Mutations in a nanobody against an SCP2 domain-containing protein

The target is an SCP2 domain-containing protein from Chloroflexota.

Target sequence: MAVFKDSQQFYDTVGELMQRAKTDPAIGPKIAKSGVIIQFKYTDPEAMTTVNAKAKPTQPGAFVDVVNGPTDLKPDIQMTMQADVAHQFWQGKLNLVEALAKKKIILKGNQLKVLGLLPAVEPLYKKYPELLKEKGMENLISN

Starting nanobody sequence: DVQLQASGGGSVQAGGSLRLSCVASQNIFGTAVFGWYRQVPGSQRERVALIHLDDTEYAGSVEGRFTISRDNAKNSIYLQMNNLKPEDSAVYYCRAERIRSYWGQGTQVTVSS

Computed backbone of the complex, before any changes:
Amino acid sequence: MAVFKDSQQFYDTVGELMQRAKTDPAIGPKIAKSGVIIQFKYTDPEAMTTVNAKAKPTQPGAFVDVVNGPTDLKPDIQMTMQADVAHQFWQGKLNLVEALAKKKIILKGNQLKVLGLLPAVEPLYKKYPELLKEKGMENLISN
Amino acid sequence: DVQLQASGGGSVQAGGSLRLSCVASQNIFGTAVFGWYRQVPGSQRERVALIHLDDTEYAGSVEGRFTISRDNAKNSIYLQMNNLKPEDSAVYYCRAERIRSYWGQGTQVTVSS
């Protein structure tokens, strides 16, 4: 029942959302204030996205650097989840507090830092379904 | 949905104390992150404190002076503000985050020199 057929499709959708967020002036500066490296590990399919708000950004126009795929960066916070869980989250259909309590998302590190970023990422709940439509993947949007 | 009612603001001289209260219309402490924010006219709201279960985090400018706490039986979140400074003057808002944010109406704190 996996939403995504492979890791590349995951990177083209959820991964691309993160790449767009890094240069968004309404979102990026707020993520940069966290001052931490957050790594997302996904299963089914396997994928990884690392957001570096700890070092000065090096990518063009970025407020934070975002790496899709393997990296030598050592995260301050690691979150592990099935890819389908991330898909539900970015549609604004998942309560993070409940997901952590029910272990749908496993978090290592400072949990309150992640929870405190929720207001900053709320605009992405609208942008993610729009991204899916742009890519011809509106069939993945939950109705 | 969830409604938040903030109270406890007022005027105080520098060095004084105030306790802000925020009452939620329903029990959501197991499913939400709560915080206190403040806003000076012409600026964005800035986070002052967060609480989730027993974990707390504070802005550097208030650490050691402010304490966030909760009382689940009263559906309430508090902000104890000690050693107040004129730069603490602002409208203070409580906030609950579940999937989206719910905000209280705000309570004015004014600290005179």

Every structure and every effect on binding described here is a computed prediction rather than a measurement.

1. What impact does p.Arg100Ala, in the nanobody's CDR3, have on predicted binding strength? Result: It falls steeply. Arg100 only brushes target Gly92 and Glu122, yet with alanine the nanobody cannot be placed reliably on the target. Such light contacts do not explain so large a loss.

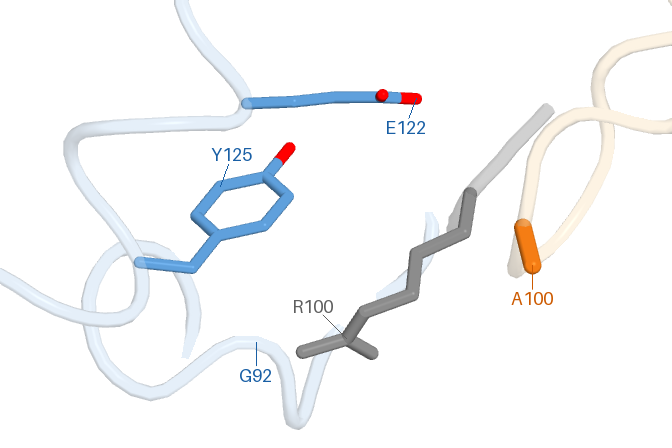
Close-up of p.Arg100Ala, with the old side chain gray, the new one orange, and target Gly92, Glu122 and Tyr125 blue. The close-ups each come from a single predicted structure, whose polar contacts are dashed; the text goes by what most predictions agree on, which may be fewer bonds.

2. Is any binding penalty predicted from p.Ser101Asp in CDR3? Result: Yes, a heavy one. Ser101 hydrogen-bonds to target Glu122 through both backbone and side chain, whereas the aspartate candidate has no dependable binding arrangement. Putting a negative charge beside that glutamate probably turns attraction into repulsion.

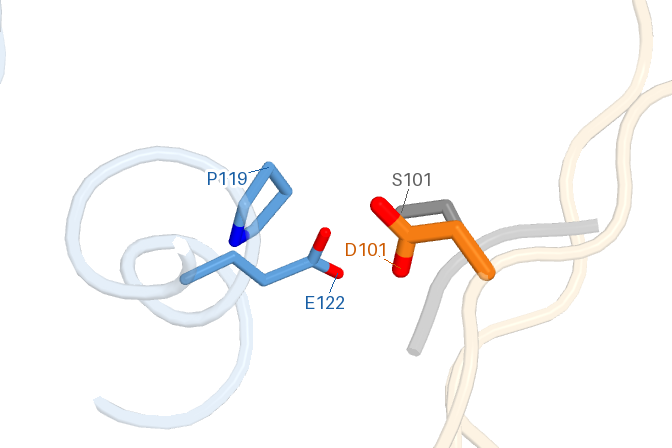
The p.Ser101Asp candidate laid onto the earlier pose, with target Pro119 and Glu122.

3. Is p.Ile99Val, in CDR3, expected to enhance or reduce affinity? Result: It is expected to reduce it. Ile99 rests against Gly92, Leu94 and Asn95 in a target loop. Valine is one carbon smaller and may fill this site less well, though its placement is too uncertain to tell.

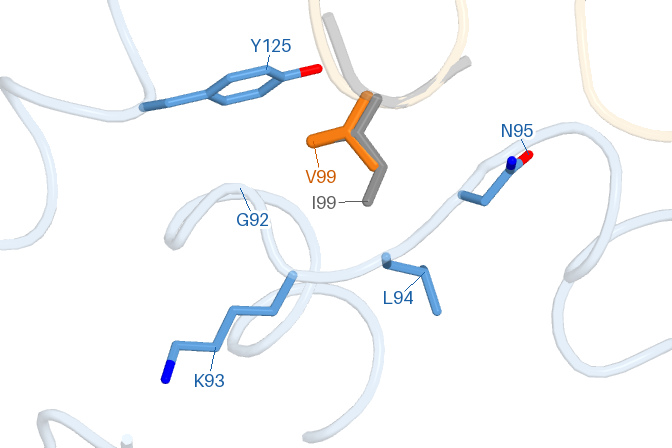
Mutation p.Ile99Val with target Gly92, Lys93, Leu94, Asn95 and Tyr125.

4. How does the CDR3 pair p.Glu97Asp/p.Ser101Asn affect computed binding strength? Result: It decreases greatly. Glu97 lies against target Leu118, close to the like-charged Glu122 that Ser101 bonds to. The new contacts are uncertain. Aspartate keeps the negative charge and asparagine may disturb serine's hydrogen bonds, but their effects cannot be separated.

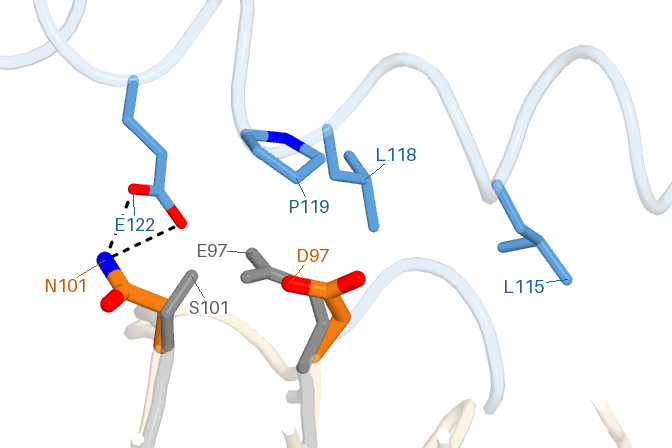
Mutations p.Glu97Asp/p.Ser101Asn with target Leu115, Leu118, Pro119 and Glu122.

5. Does p.Ile99Thr carry any predicted binding penalty? Result: Yes, a large one, and no trustworthy complex emerges. Threonine resembles valine in shape but brings a hydroxyl to the position facing target Leu94. Its greater cost suggests that this site favors nonpolar character as well as size.

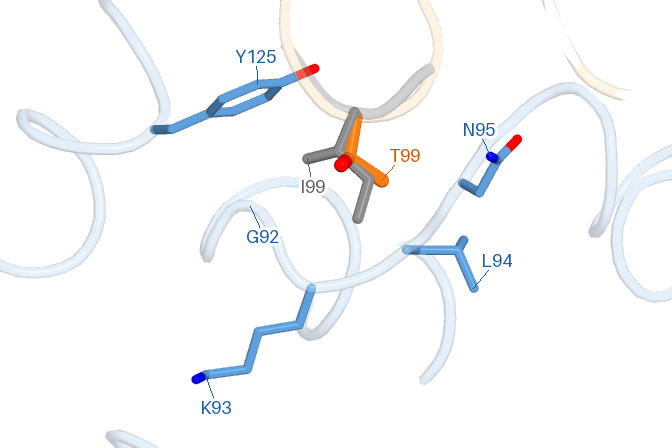
The p.Ile99Thr candidate laid onto the earlier pose, with target Gly92 to Asn95 and Tyr125.

6. Is p.Glu97His expected to be affinity-enhancing or affinity-reducing? Result: Enhancing, by prediction, so this candidate becomes the running best. Histidine keeps the contact with target Leu118 and removes the negative charge near Glu122, probably relieving repulsion. Binder Arg100 also settles against target Glu122 and Tyr125 and hydrogen-bonds to the Gly92 backbone.

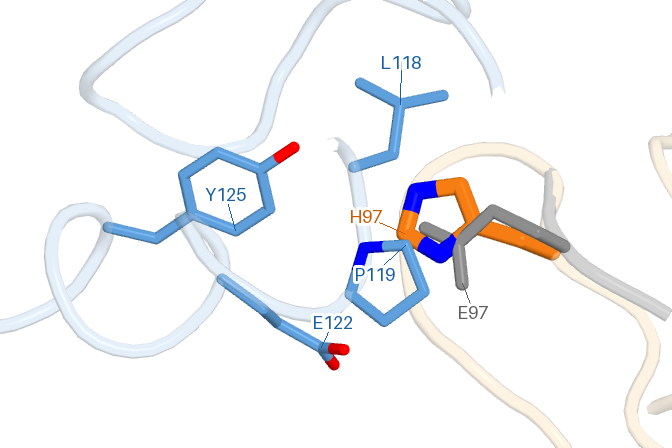
Mutation p.Glu97His with target Leu118, Pro119, Glu122 and Tyr125.

7. What does p.His52Phe/p.Ile99Thr do to modelled binding strength? Result: It drops far below the running best. Beforehand, His52 in CDR2 touches target Val97 and Leu115, while Ile99 meets the target loop and hydrogen-bonds through its backbone to target Tyr125. Neither replacement can be located with confidence. Threonine was already costly alone, so phenylalanine's effect remains unknown.

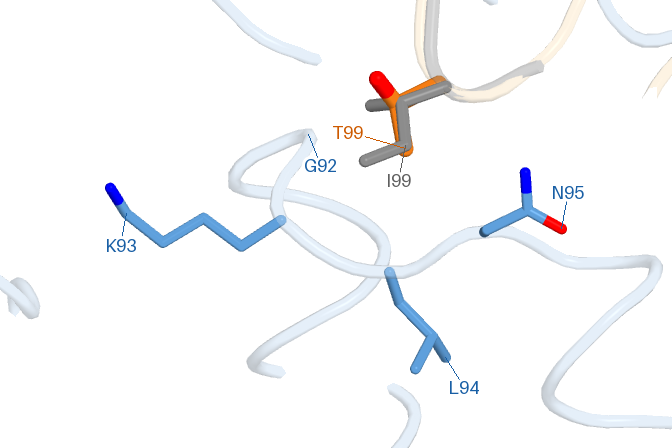
The p.Ile99Thr mutation of this pair, with target Gly92 to Asn95.

8. Is there any computed binding penalty from p.Arg95Met? Result: Yes, a severe one. Arg95, at the base of CDR3, leans on target Pro119, and the methionine candidate has no convincing docked position. Arginine's reach or charge may matter in this version of the nanobody, though that contact alone hardly explains the loss.

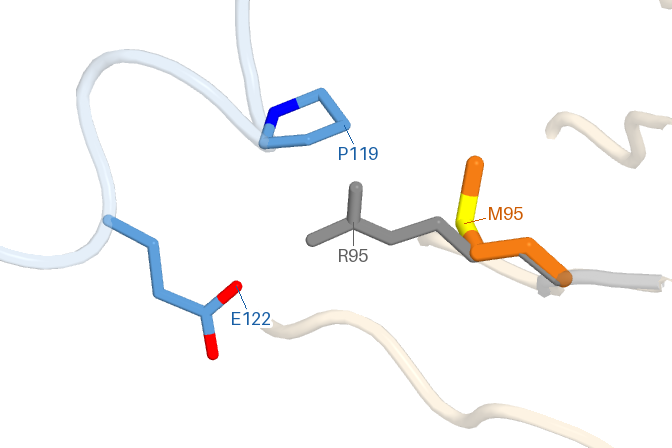
The p.Arg95Met candidate laid onto the earlier pose, with target Pro119 and Glu122.

9. Is p.Arg98Phe, in CDR3, expected to raise or lower affinity? Result: It is expected to lower it. Both residues only graze target Asn95 and Leu96. Nearby, binder His97 gains packing and a hydrogen bond with target Glu122, while binder Arg100 loses its hold on Gly92 and Glu122. The cost may therefore come from a shift in CDR3.

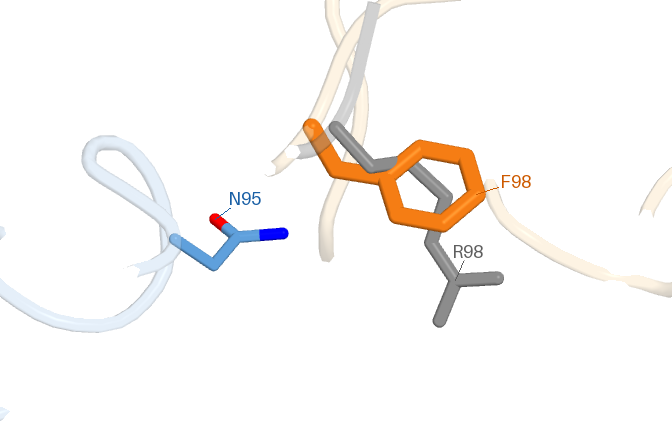
Mutation p.Arg98Phe with target Asn95.

10. What is the impact of p.Gly30Tyr/p.Ile99Leu on predicted binding strength? Result: It decreases. In CDR1, tyrosine skims target Val97 just as glycine does. Leu99 keeps target Leu94 and Asn95 but loses the Gly92 contact and the backbone bond to Tyr125, and binder Arg100 lets go of Gly92, Glu122 and Tyr125. Leucine's different branching may be responsible, but neither mutation is tested alone.

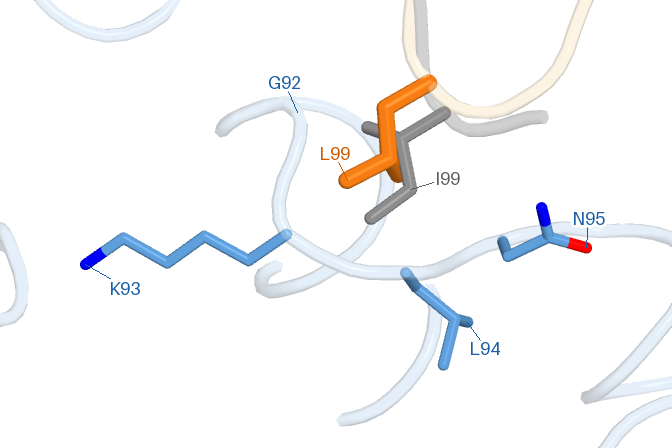
Mutation p.Ile99Leu with target Gly92, Lys93, Leu94 and Asn95.

11. Is any binding penalty expected from p.Thr56Trp/p.Glu57Tyr/p.Arg98Ala/p.Ser101Glu? Result: Yes, a major one, with no reliable arrangement to inspect. Thr56 in CDR2 and Arg98 make only marginal contact, but Glu57 sits against target Leu112 and forms a salt bridge with Lys113. Tyrosine cannot keep that bridge, and Glu101 would bring an acid toward target Glu122. Either could contribute, as could the other mutations.

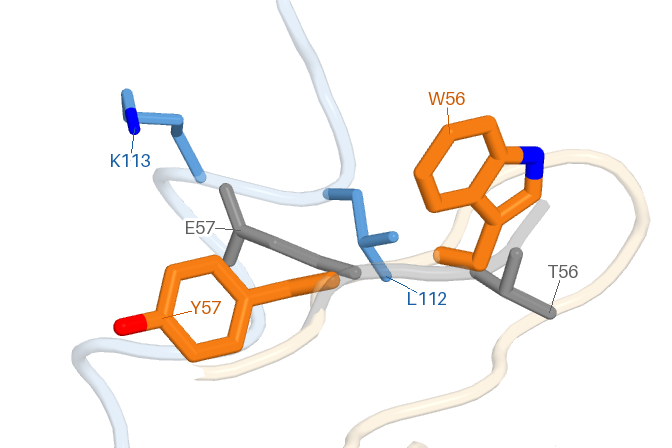
Mutations p.Thr56Trp/p.Glu57Tyr laid onto the earlier pose, with target Leu112 and Lys113.

12. Is p.Thr56Trp/p.His97Met expected to enhance or reduce affinity? Result: It is expected to reduce it sharply. Thr56 scarcely reaches target Leu112, His97 contacts target Leu118, and their replacements cannot be confidently positioned. Methionine should be chemically compatible with leucine, which casts suspicion on the bulky tryptophan without establishing it as the cause.

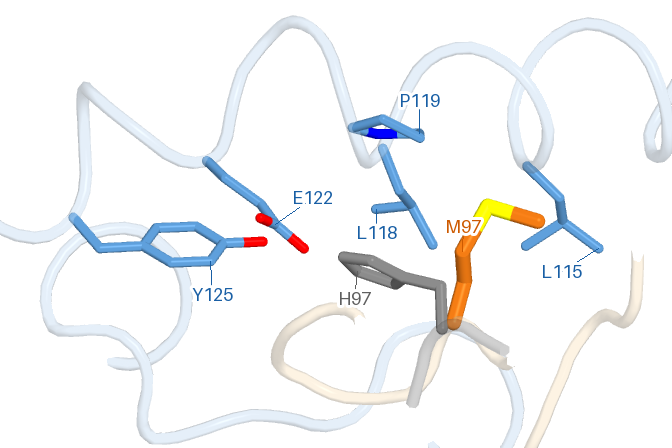
Mutation p.His97Met with target Leu115, Leu118, Pro119, Glu122 and Tyr125.

13. How does p.Ile99Lys change computed binding strength? Result: It decreases greatly, and the binding geometry becomes uncertain. A long, charged side chain is probably a poor substitute for isoleucine against target Gly92, Leu94 and Asn95, consistent with the large loss from polar threonine.

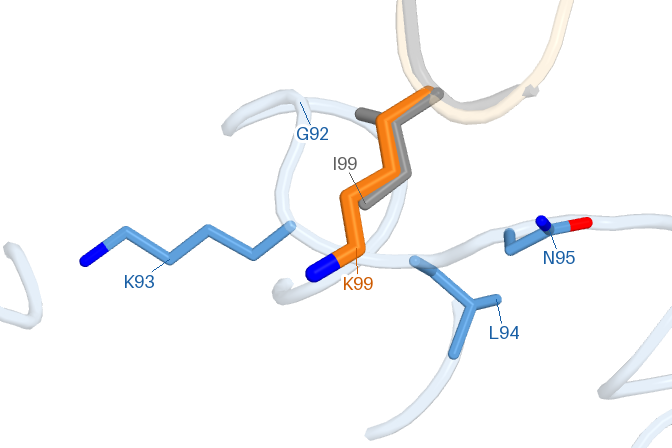
Mutation p.Ile99Lys with target Gly92 to Asn95.

14. Does p.His97Tyr bring any predicted binding penalty? Result: None; it is a bonus, and the candidate becomes the running best. Tyrosine keeps target Leu118, reaches Pro119 and hydrogen-bonds to Tyr125, while binder Asp55 gains contact with target Leu112. These gains apparently outweigh the loss of binder Ile99's bond to Tyr125 and of binder Arg100's contacts with Gly92 and Glu122.

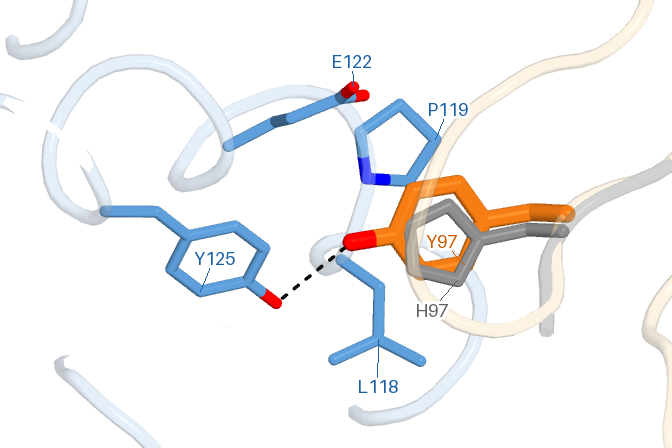
Mutation p.His97Tyr with target Leu118, Pro119, Glu122 and Tyr125.

15. Is p.Thr31Ser/p.Phe34Trp/p.Ile51Leu/p.Tyr97Ile expected to raise or lower affinity? Result: It is expected to raise it, and all four mutations are carried forward. In CDR1, Ser31 preserves threonine's backbone hydrogen bond to target Asn95 and its contact with Glu98, while position 34 still makes no lasting contact. Position 51 in CDR2 still just grazes target Leu112. Ile97 retains target Leu118 and Pro119 without the Tyr125 bond. Binder His52 and Asp55 lose target Val97 and Leu112, respectively. These contacts do not explain the gain, and no single mutation can be credited.

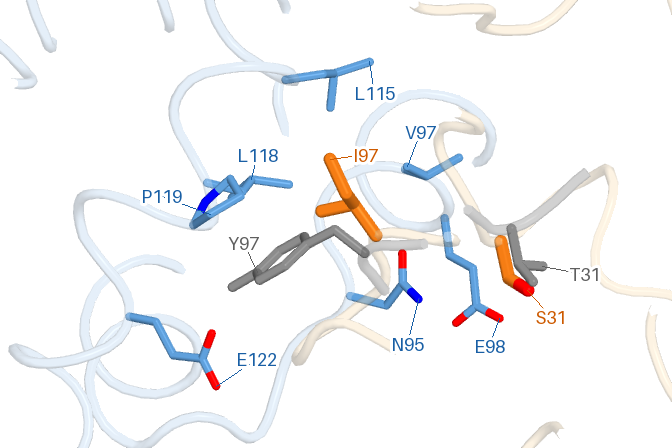
Mutations p.Thr31Ser/p.Tyr97Ile with target residues including Asn95, Glu98, Leu118 and Pro119.

16. What impact does p.Val33Ala/p.Arg95Met have on modelled binding strength? Result: It increases, and both mutations join the running best. Val33 in CDR1 presses on target Leu115, whereas alanine only brushes it and Val97. Met95 gives up arginine's contact with target Pro119. Binder Ile97 shifts from Pro119 to Leu115, and binder Asp55 and Glu57 regain the Leu112 contact and Lys113 salt bridge, respectively. Since p.Arg95Met alone was very costly in candidate 8, its effect seems to depend on its neighbors; the smaller alanine may give Ile97 room to repack.

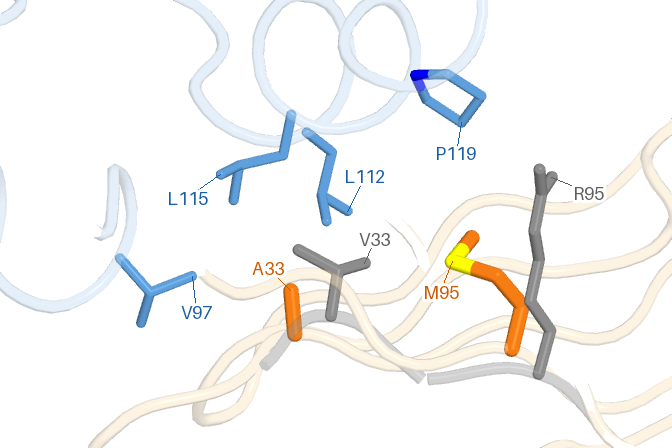
Mutations p.Val33Ala/p.Arg95Met with target Val97, Leu112, Leu115 and Pro119.

17. Is any binding penalty computed for p.Ser31Val? Result: Yes, a penalty. Valine loses serine's backbone bond to target Asn95 and its contact with Glu98. Binder Gly30 takes over the Asn95 bond and binder Ala32 meets target Val97, but binder Asp55 leaves Leu112 and Ile97 slips from Leu115 back to Pro119. Serine and threonine both hold the original contacts, so a small polar residue probably suits this edge better.

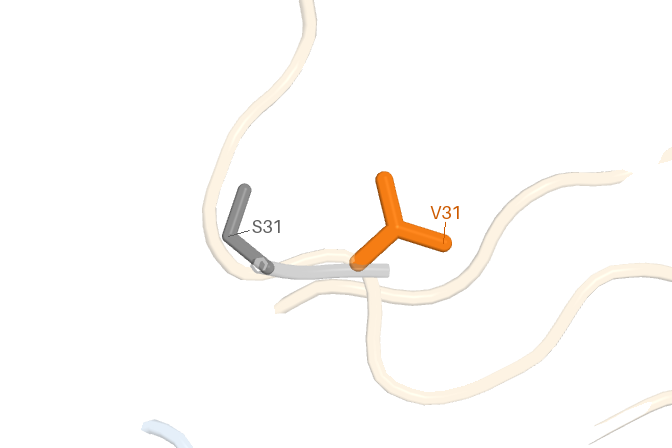
Close-up of p.Ser31Val, with the old binder laid onto the new pose.

The overall best is candidate 16, carrying p.Thr31Ser/p.Val33Ala/p.Phe34Trp/p.Ile51Leu/p.Arg95Met/p.Glu97Ile. It is predicted to bind far better than the starting nanobody, and its interface is modelled with confidence.

Final sequence: DVQLQASGGGSVQAGGSLRLSCVASQNIFGSAAWGWYRQVPGSQRERVALLHLDDTEYAGSVEGRFTISRDNAKNSIYLQMNNLKPEDSAVYYCMAIRIRSYWGQGTQVTVSS

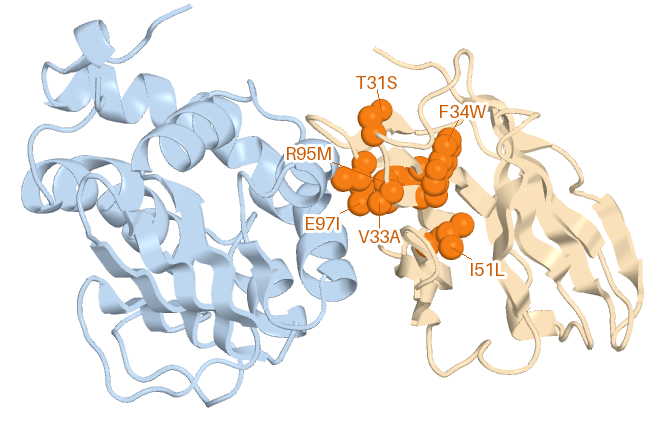
The whole final complex, with the target pale blue, the binder pale orange and the side chains that differ from the start as orange spheres.

The predictions favor a binder whose CDR3 spans the target's Gly92 to Asn95 loop and the helical surface from Leu115 to Tyr125. At binder position 99, isoleucine fares best, ahead of smaller, polar or charged replacements. Position 97 favors an uncharged side chain against target Leu118: histidine improves on glutamate, tyrosine improves on histidine, and isoleucine serves in the best combination, although methionine paired with Trp56 fares poorly. Binder Arg100 lies along target Glu122 and Tyr125, and the small, polar Ser101 hydrogen-bonds to Glu122.

Around this core, the favored design holds target Asn95 and Glu98 with Ser31, target Leu112 with Leu50 and Asp55, target Gln111 and Leu115 with His52, and target Lys113 with the acidic Glu57. Binder Arg98 pairs its backbone with that of target Leu96. From the framework, Arg47 bonds to the backbone of target Gly116, and Trp103 rests on target Pro119.

The predictions disfavor acids at binder positions 97 and 101 near target Glu122, alanine at 100, phenylalanine at 98 and valine at 31. They support Met95 only in combination, alongside Ala33 and the other mutations carried forward.